User: Which surface does this minibinder cover on its target, a bacterial response regulator receiver protein?

Target sequence: MDNSQGKILIVEDELIIAKSLARQLEKFMYEVVGIVSTGEKALAKIESDPPDLVLMDIVIAGEMDGIETAQKIQERFQIPVIYLTAYSDEETLKRVQESGSYGYILKPYKQREVHAAIMMALSRDQTFIHPEETE

Starting binder: SLRELRRRVRRRIVELLEAKAIAVLRAEDEEQADAATRAFFKLRRIARRSPVEELDALLRRNRGVFERFLEAIRRREGIREALAEVLEVVERQ

Predicted structure:
């Protein structure tokens, strides 16, 4: 019997931050299926073990940034992505808004803020709304 | 009809899911946040991945509970009590 509230992938290149976030999520009964540091690794992990939601730092290792990676994830897999961002860069926030994200979390974040953001993204997940059943 | 009941119940549950997420953020203590979390995931099970046949059976078996729930929302009265009945029915599933 699956007691998980959902499977989460963390894309973050700072391991201490990623492990702390994973522990917070596990307290809320989420299952962290992986921590990866690049967009390429994120895409590969999703193909092998698809999560219900991705937490995506905007600044990550590799050639793709988090916004580019998130766009590919949403287009190819229709998995909601929530960004992790520092609040200080209007240009980055504009890109986040234009990317069609399911939300963002400002660093430093509180445990409840992460949890509530995930809940909100999951509430908007189209998979629990069946295609048209009209009478 | 049962189809109309299903449609109305699902719509209200989606609205409640969003409200529970907000309630977690606004909670005054951990007990309030935990309660909102539990209600959220119980309600999400009704809305998510139920085969239509299973949801219809649940609604048929518990029609009065869900009709009282919809009426409480319409009246803006007794919503906590009606929701508690719905959550109890879901937990027994």
């Amino acid at each position: 019997m699956d007691n998980s509230q959902g499977k989460i992938l963390i894309v973050e290149d700072e391991l201490i931050i990623a492990k702390s976030l994973a522990r917070q999520l596990e307290k809320f009964m989420y299952e962290v299926v992986g921590i990866v540091s690049t967009g390429e690794k994120a895409l590969a992990k999703i193909e092998s073990d698809p999560p219900d939601l991705v937490l995506m730092d905007i600044v990550i290792a590799g050639e793709m940034d988090g916004i580019e990676t998130a766009q590919k994830i949403q287009e190819r897999f229709q998995i909601p992505v929530i960004y992790l961002t520092a609040y200080s860069d209007e240009e980055t926030l504009k890109r986040v808004q234009e990317s069609g994200s399911y939300g963002y979390i400002l660093k430093p974040y509180k445990q409840r803020e992460v949890h509530a953001a995930i809940m909100m993204a999951l509430s908007r997940d189209q998979t629990f709304i069946h295609p048209e059943e009209t009478e | 009809s049962l189809r109309e009941l299903r449609r109305r119940v699902r719509r209200r549950i989606v609205e409640l899911l969003e409200a529970k997420a907000i309630a977690v953020l606004r909670a005054e203590d951990e007990e309030q946040a935990d309660a909102a979390t539990r209600a959220f995931f119980k309600l999400r099970r009704i809305a998510r991945r139920s085969p239509v046949e299973e949801l219809d059976a649940l609604l048929r078996r518990n029609r009065g509970v869900f009709e009282r729930f919809l009426e409480a929302i319409r009246r803006r009265e007794g919503i906590r009590e009606a929701l508690a009945e719905v959550l109890e029915v879901v937990e027994r599933q």

Model: It lies across the target's C-terminal helical region, from Arg112 through Met119 and Met120 to Phe128, and also reaches target Gln5 and Tyr30. The binder's first two helices supply most of the contacts. Every structure and binding outcome here comes from computation, not measurement.

User: With the starting design as the baseline, the first step is Arg10Ile. This arginine, in binder helix 1, only grazes target Phe128 and His130. What happens?

Model: Predicted binding is greatly reduced, and the variant cannot be placed reliably on the target. Such light contacts do not explain so large a loss.

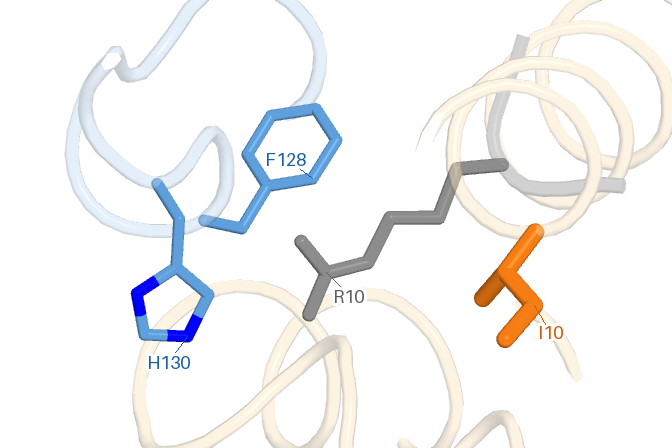
Arg10Ile is shown with target Phe128 and His130, the old side chain in gray, the new one in orange and target residues in blue. These views use one predicted model apiece and draw its polar contacts as dashes; the text goes by what most predictions agree on, which may be fewer bonds.

User: What about Val52Ala, in binder helix 3, where the valine has no lasting contact with the target?

Model: It is predicted to be neutral, so the baseline stays. The alanine makes no steady contact either, which probably explains the tolerance, though binder Thr37 now packs against target His115.

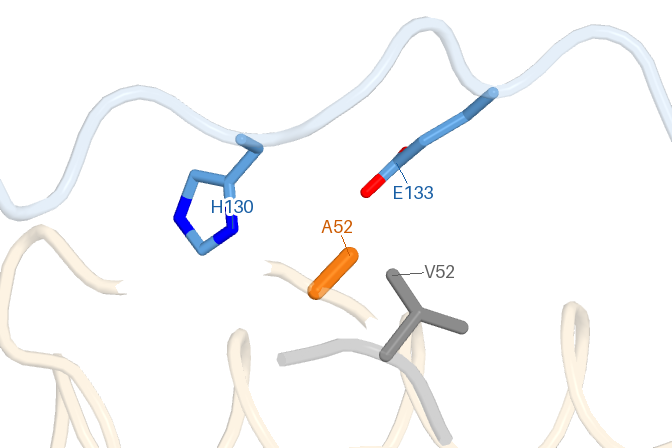
Val52Ala appears with target His130 and Glu133.

User: Arg12Glu/Arg60Glu reverses charges in binder helices 1 and 3. Neither arginine consistently touches the target. Does charge matter there?

Model: Predicted binding is essentially unchanged, and the pair is not kept. Both glutamates also stay off the interface, presumably leaving their charges to the solvent.

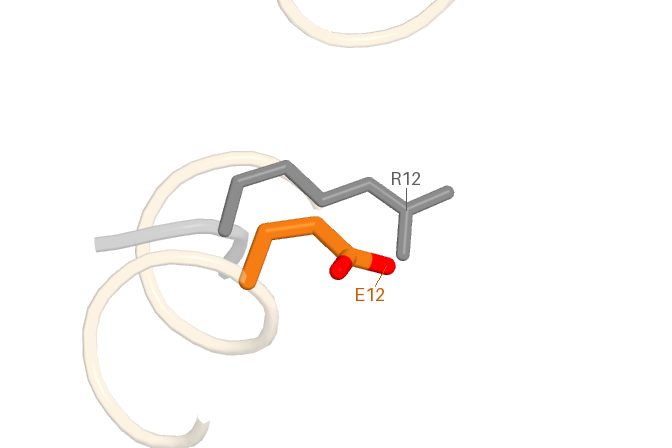
Arg12Glu is shown with no target residue close enough to draw.

User: In binder helix 2, Phe40 rests on target Met119 and Ser123, and Arg44 on target Leu122. How does Phe40Asn/Arg44Gln fare?

Model: The calculation strongly disfavors it and finds no convincing bound arrangement. A small polar amide is probably a poor replacement for an aromatic ring against methionine, but the two substitutions cannot be judged separately.

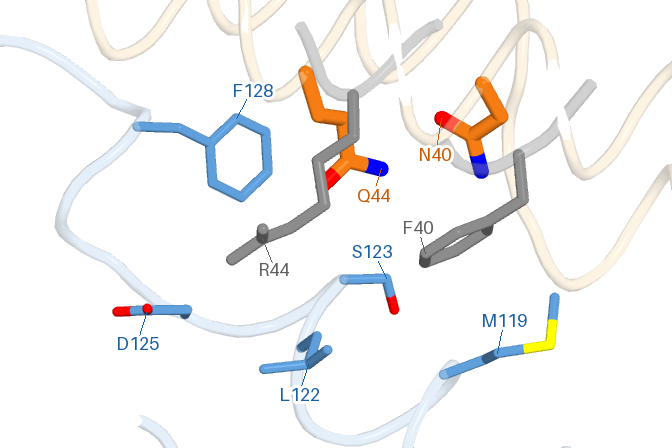
Phe40Asn/Arg44Gln is drawn with target Met119, Leu122, Ser123, Asp125 and Phe128.

User: Binder Glu18, in helix 1, lies against target Met120. What does Glu18Tyr do?

Model: It makes a much poorer predicted binder, with no dependable pose. Tyrosine can pack well on methionine, but here it may be too bulky, and it removes a negative charge near target Arg124.

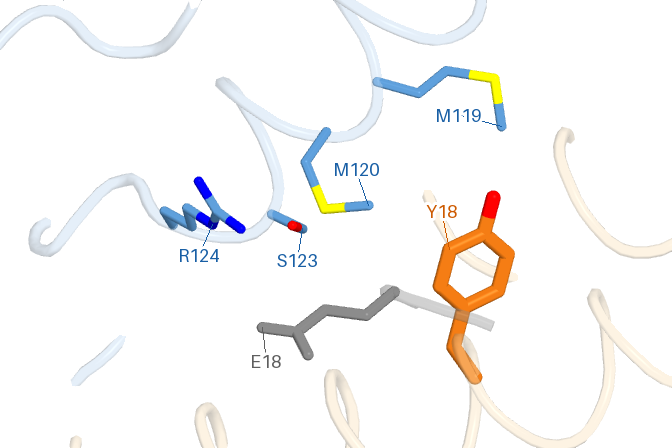
Glu18Tyr is shown beside target Met119, Met120, Ser123 and Arg124.

User: And Leu2Arg, at the start of binder helix 1, where the leucine makes no steady target contact?

Model: Predicted binding is greatly improved, and this becomes the baseline. The arginine has no steady contact of its own. Further along the helix, however, binder Arg10 gains a hydrogen bond to the backbone of target Arg124, and binder Ile13 packs against target Phe128. The effect seems indirect, perhaps through attraction to the target's acidic tail or removal of an exposed hydrophobic side chain.

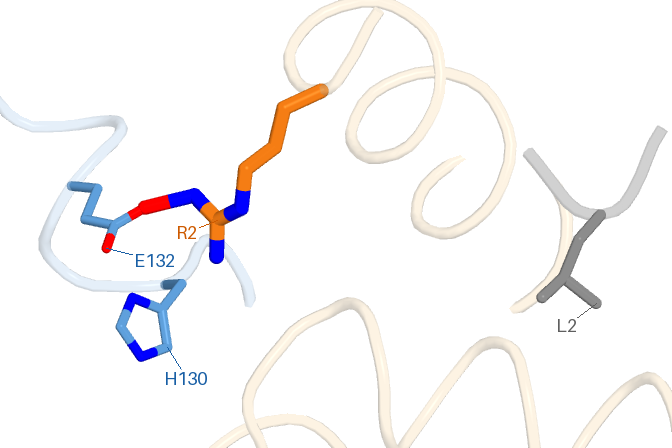
Leu2Arg appears with target His130 and Glu132.

User: Ala27 sits in the loop between binder helices 1 and 2, its backbone hydrogen-bonded to target Arg112. What comes of Ala27Glu?

Model: It is expected to hurt badly, and the model settles on no trustworthy pose. Although glutamate complements arginine in charge, the existing bond uses the backbone, and a larger side chain may disturb the loop that presents it.

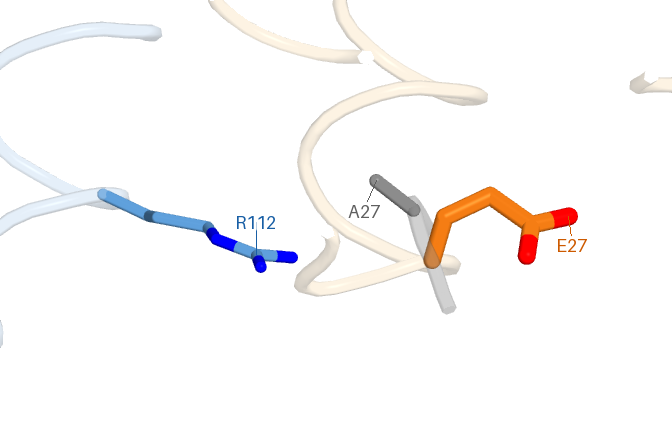
Ala27Glu is drawn with target Arg112.

User: Glu30Leu/Arg48His changes both ends of binder helix 2. Glu30 forms a salt bridge with target Arg112, while Arg48 hydrogen-bonds to target Thr127 and leans on Phe128. What is the result?

Model: The pair is predicted to be highly deleterious, leaving the binder's position uncertain. Leucine cannot form a salt bridge and histidine lacks arginine's reach, so either or both could be responsible.

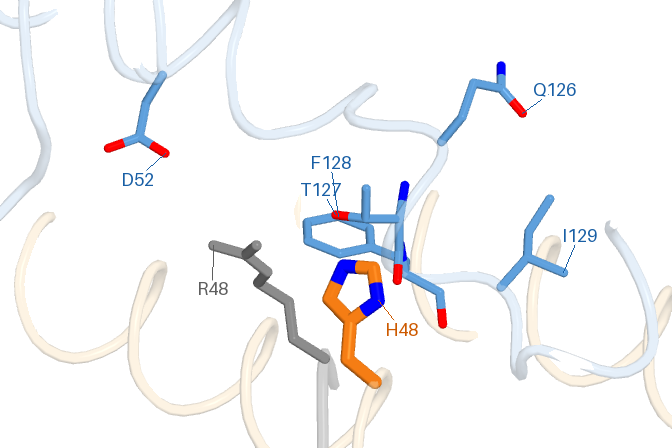
Arg48His is shown with target Asp52, Gln126, Thr127, Phe128 and Ile129.

User: How about Ala36Gly/Arg44Glu, also in binder helix 2? Ala36 brushes target Met119, and Arg44 now both contacts target Leu122 and pairs with Asp125.

Model: Predicted binding is sharply reduced. Gly36 still brushes Met119, but Glu44 merely skims target Phe128. Binder Glu30 loses its salt bridge to target Arg112, while binder Arg10 gains contact with target Gln126. Glutamate may be repelled by Asp125, and glycine may loosen the helix.

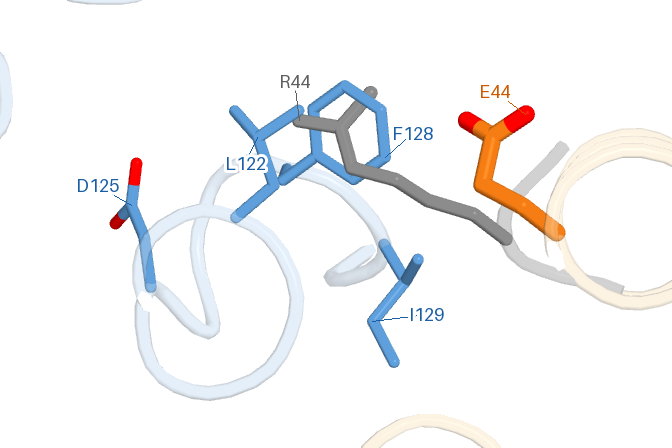
Arg44Glu appears with target Leu122, Asp125, Phe128 and Ile129.

User: In binder helix 1, Arg6 forms a salt bridge with target Glu132, and Glu18 rests on target Met120. What does Arg6Glu/Glu18Pro give?

Model: A far poorer predicted binder, without a credible pose. Both changes are plausible causes: one sets like charges together, and the other puts proline mid-helix, where it cannot donate a backbone hydrogen bond.

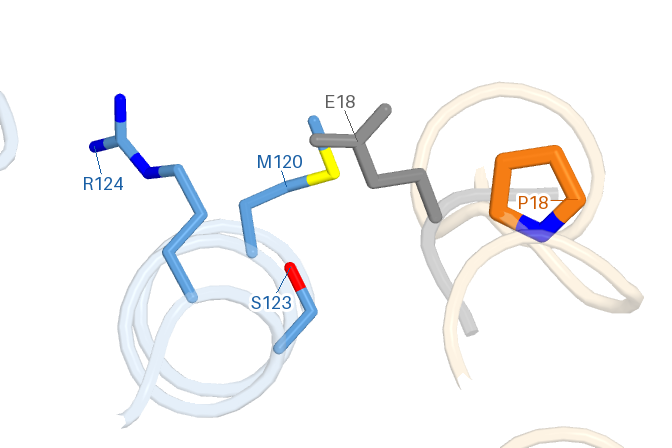
Glu18Pro is drawn with target Met120, Ser123 and Arg124.

User: Ala21 in binder helix 1 nestles against target Met119 and Met120, and Arg45 in helix 2 only just reaches target Gln5. What happens with Ala21Thr/Arg45Leu?

Model: It is heavily disfavored by the calculation, which yields no reliable complex. A branched, polar threonine may not fit alanine's space against the methionines, though Arg45Leu could contribute too.

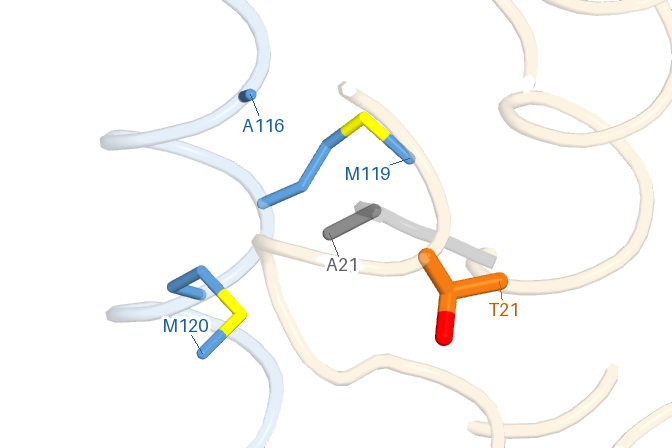
Ala21Thr is shown with target Ala116, Met119 and Met120.

User: What about Thr37Ser/Arg44Val? Binder Thr37 hydrogen-bonds to target His115, and binder Arg44 has its contacts with target Leu122 and Asp125.

Model: This step is predicted to be beneficial and joins Leu2Arg in the baseline. Ser37 keeps the bond to His115, while Val44 packs against target Phe128 and Ile129.

The pose shifts. Binder Arg10 now lies against target His130, binder Ala33 against target Arg112, and binder Arg48 hydrogen-bonds to the backbone of target Phe128. Binder Arg10 loses its bond to target Arg124, and binder Ile13 and Leu17 leave Phe128. A compact hydrophobic contact may more than repay the lost salt bridge to Asp125, but neither substitution is tested alone.

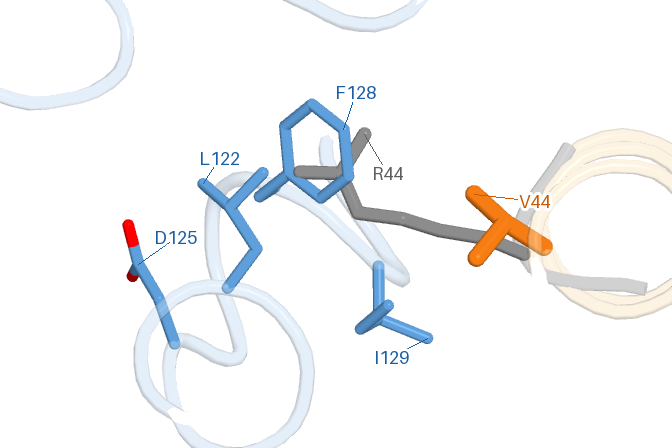
Arg44Val appears with target Leu122, Asp125, Phe128 and Ile129.

User: Ala36Met/Ser37Ala alters the binder alanine that grazes target Met119 and the serine bonded to target His115. How does it compare?

Model: Predicted binding is much reduced, and no pose is well supported. Alanine lacks the hydroxyl shared by serine and threonine, while methionine may crowd Met119. Either could account for the loss.

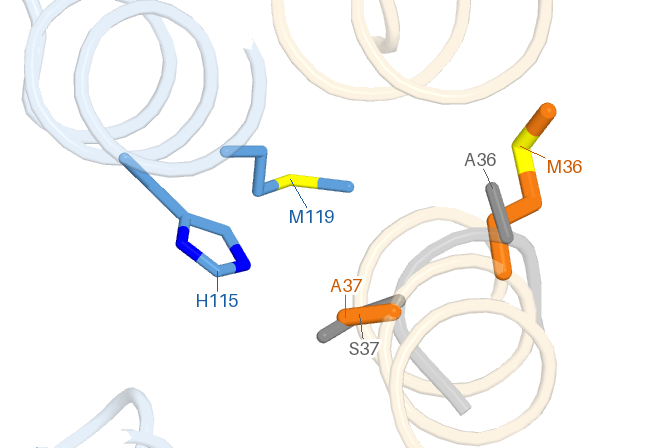
Ala36Met/Ser37Ala is drawn with target His115 and Met119.

User: Besides bonding to the backbone of target Phe128, binder Arg48 now lies along target Ile129 and Pro131. What is expected of Arg48Ile?

Model: It is expected to hurt considerably, with the binder no longer clearly placed. Despite the hydrophobic neighbors, the position seems to need arginine's combination of a long packing surface and a hydrogen-bonding tip.

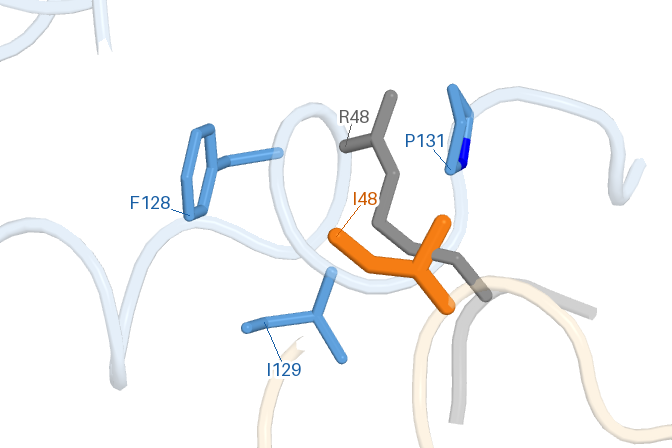
Arg48Ile is shown with target Phe128, Ile129 and Pro131.

User: And Ser37Asp/Arg48Leu, replacing the binder's hydrogen-bond partners for target His115 and the Phe128 backbone?

Model: The calculation strongly disfavors this pair and gives no secure pose. Leucine, like isoleucine, has no side-chain donor, consistent with the previous step. Aspartate can bond to histidine, but its charge or shape may not suit this spot, and its share of the loss is unknown.

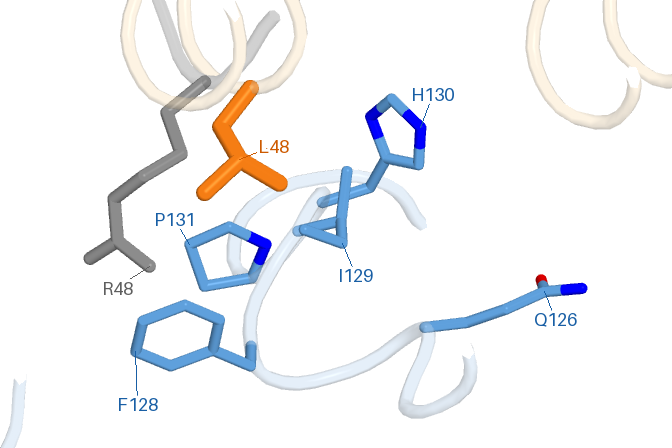
Arg48Leu appears with target Gln126, Phe128, Ile129, His130 and Pro131.

User: In this baseline, binder Glu18 touches target Met120 and also forms a salt bridge with target Arg124. What does Glu18Asn do?

Model: It is predicted to be very deleterious. Asn18 only skims target Met120 and Ser123, and the pose moves. Binder Ala33, Val44 and Arg48 lose their packing on target Arg112, Ile129 and Pro131, respectively, while binder Arg10 picks up target Gln126. Shorter and uncharged, asparagine apparently fills neither of glutamate's roles.

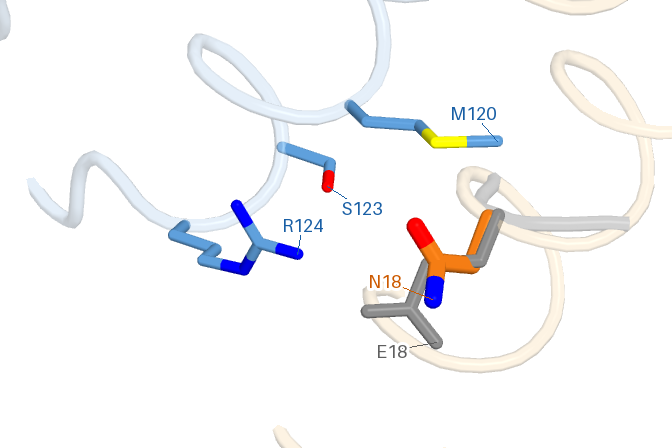
Glu18Asn is drawn with target Met120, Ser123 and Arg124.

User: Glu18Asp/Asp29Leu shortens that same glutamate and replaces a binder loop residue in slight contact with target Arg112. What follows?

Model: The variant is a much poorer predicted binder, and its placement is unresolved. Aspartate keeps the charge but may be too short to span Met120 and Arg124. That reading is tentative, because Asp29Leu also removes an acid near Arg112.

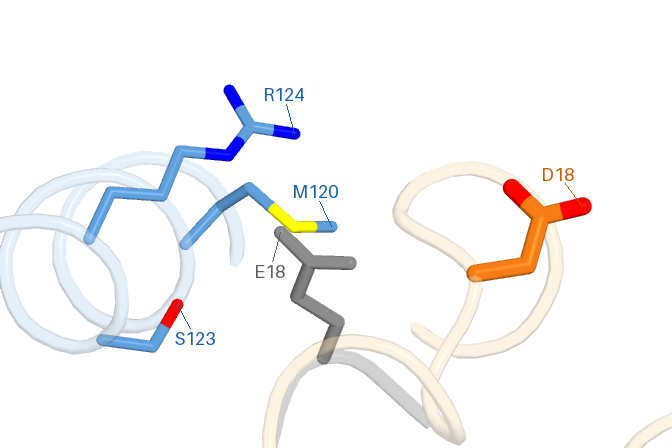
Glu18Asp is shown with target Met120, Ser123 and Arg124.

User: Binder Arg6 now pairs with target Glu133. How does Arg6Tyr fare?

Model: Predicted binding is reduced. Tyr6 makes only a glancing contact with target His130. Binder Arg10 trades His130 for target Gln126, and binder Arg48 loses its contact with target Pro131. A positive charge probably helps hold the target's acidic tail in place, which also fits the result for the pair containing Arg6Glu.

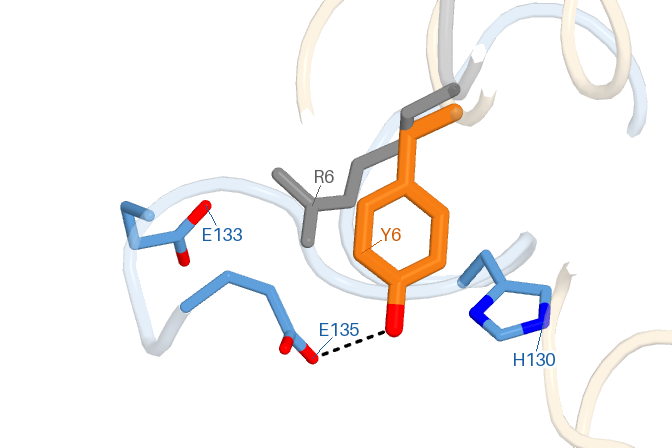
Arg6Tyr appears with target His130, Glu133 and Glu135.

User: In binder helix 1, Val14 sits against target Ser123, and Leu17 against Ser123 and Ile129. What about Val14Leu/Leu17Thr?

Model: It is expected to hurt substantially. Leu14 reaches target Arg124 as well as Ser123, and binder Arg6 packs against target Glu133, but Thr17 hardly meets Ser123 or Ile129. Lost hydrophobic packing at 17 is a plausible cause, although the larger residue at 14 may also interfere.

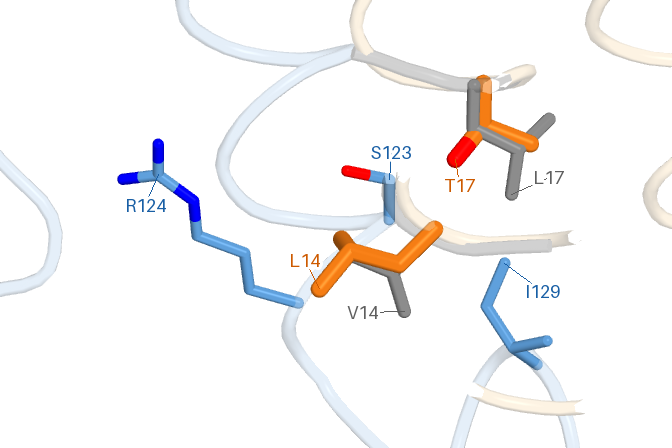
Val14Leu/Leu17Thr is drawn with target Ser123, Arg124 and Ile129.

User: Which design comes out best overall?

Model: The one carrying Leu2Arg/Thr37Ser/Arg44Val. It is a far better predicted binder than the start, and its interface is modelled with confidence.

Final binder: SRRELRRRVRRRIVELLEAKAIAVLRAEDEEQADAASRAFFKLVRIARRSPVEELDALLRRNRGVFERFLEAIRRREGIREALAEVLEVVERQ

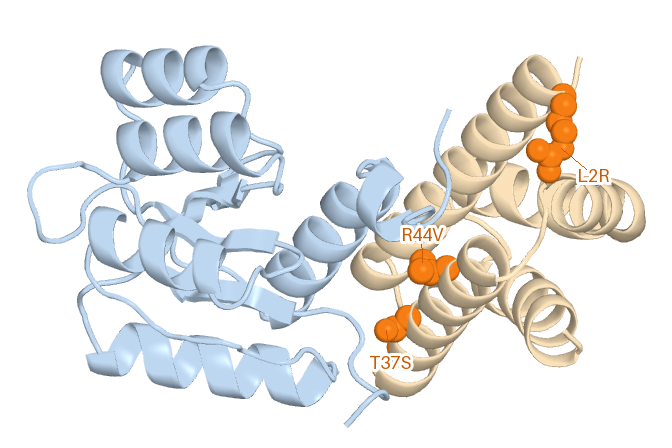
The whole final complex is shown with the target in pale blue, the binder in pale orange and side chains that differ from the start as orange spheres.

User: What does this target want from a binder?

Model: The predictions favor a close-fitting hydrophobic center. Binder Ala21 and Phe40 cover target Met119, with Ala21 also meeting Met120, while binder Leu17 and Val44 meet target Ile129. That suggests a small residue at 21, an aromatic at 40 and aliphatic residues at 17 and 44, though these preferences come from paired substitutions. Binder Val24, Leu25 and Phe41 extend the packing but are untested.

Around that center, the predictions favor specific polar partners. Single substitutions support binder Glu18 for target Met120 and Arg124, Arg48 for the target Phe128 backbone, Arg6 and Arg10 toward the acidic tail, and Ala27 in the loop beside target Arg112. Paired steps suggest keeping a small hydroxyl side chain at binder position 37 for target His115, and Glu30 for Arg112. Arginine is also favored over leucine at binder position 2, despite making no steady contact.

The changes the predictions argue against are shortening or neutralizing Glu18, making the binder's interface arginines at 6, 10 or 48 hydrophobic, and putting glutamate at 27. Acids facing the target's acids, and proline or glycine within the contact helices, also look risky.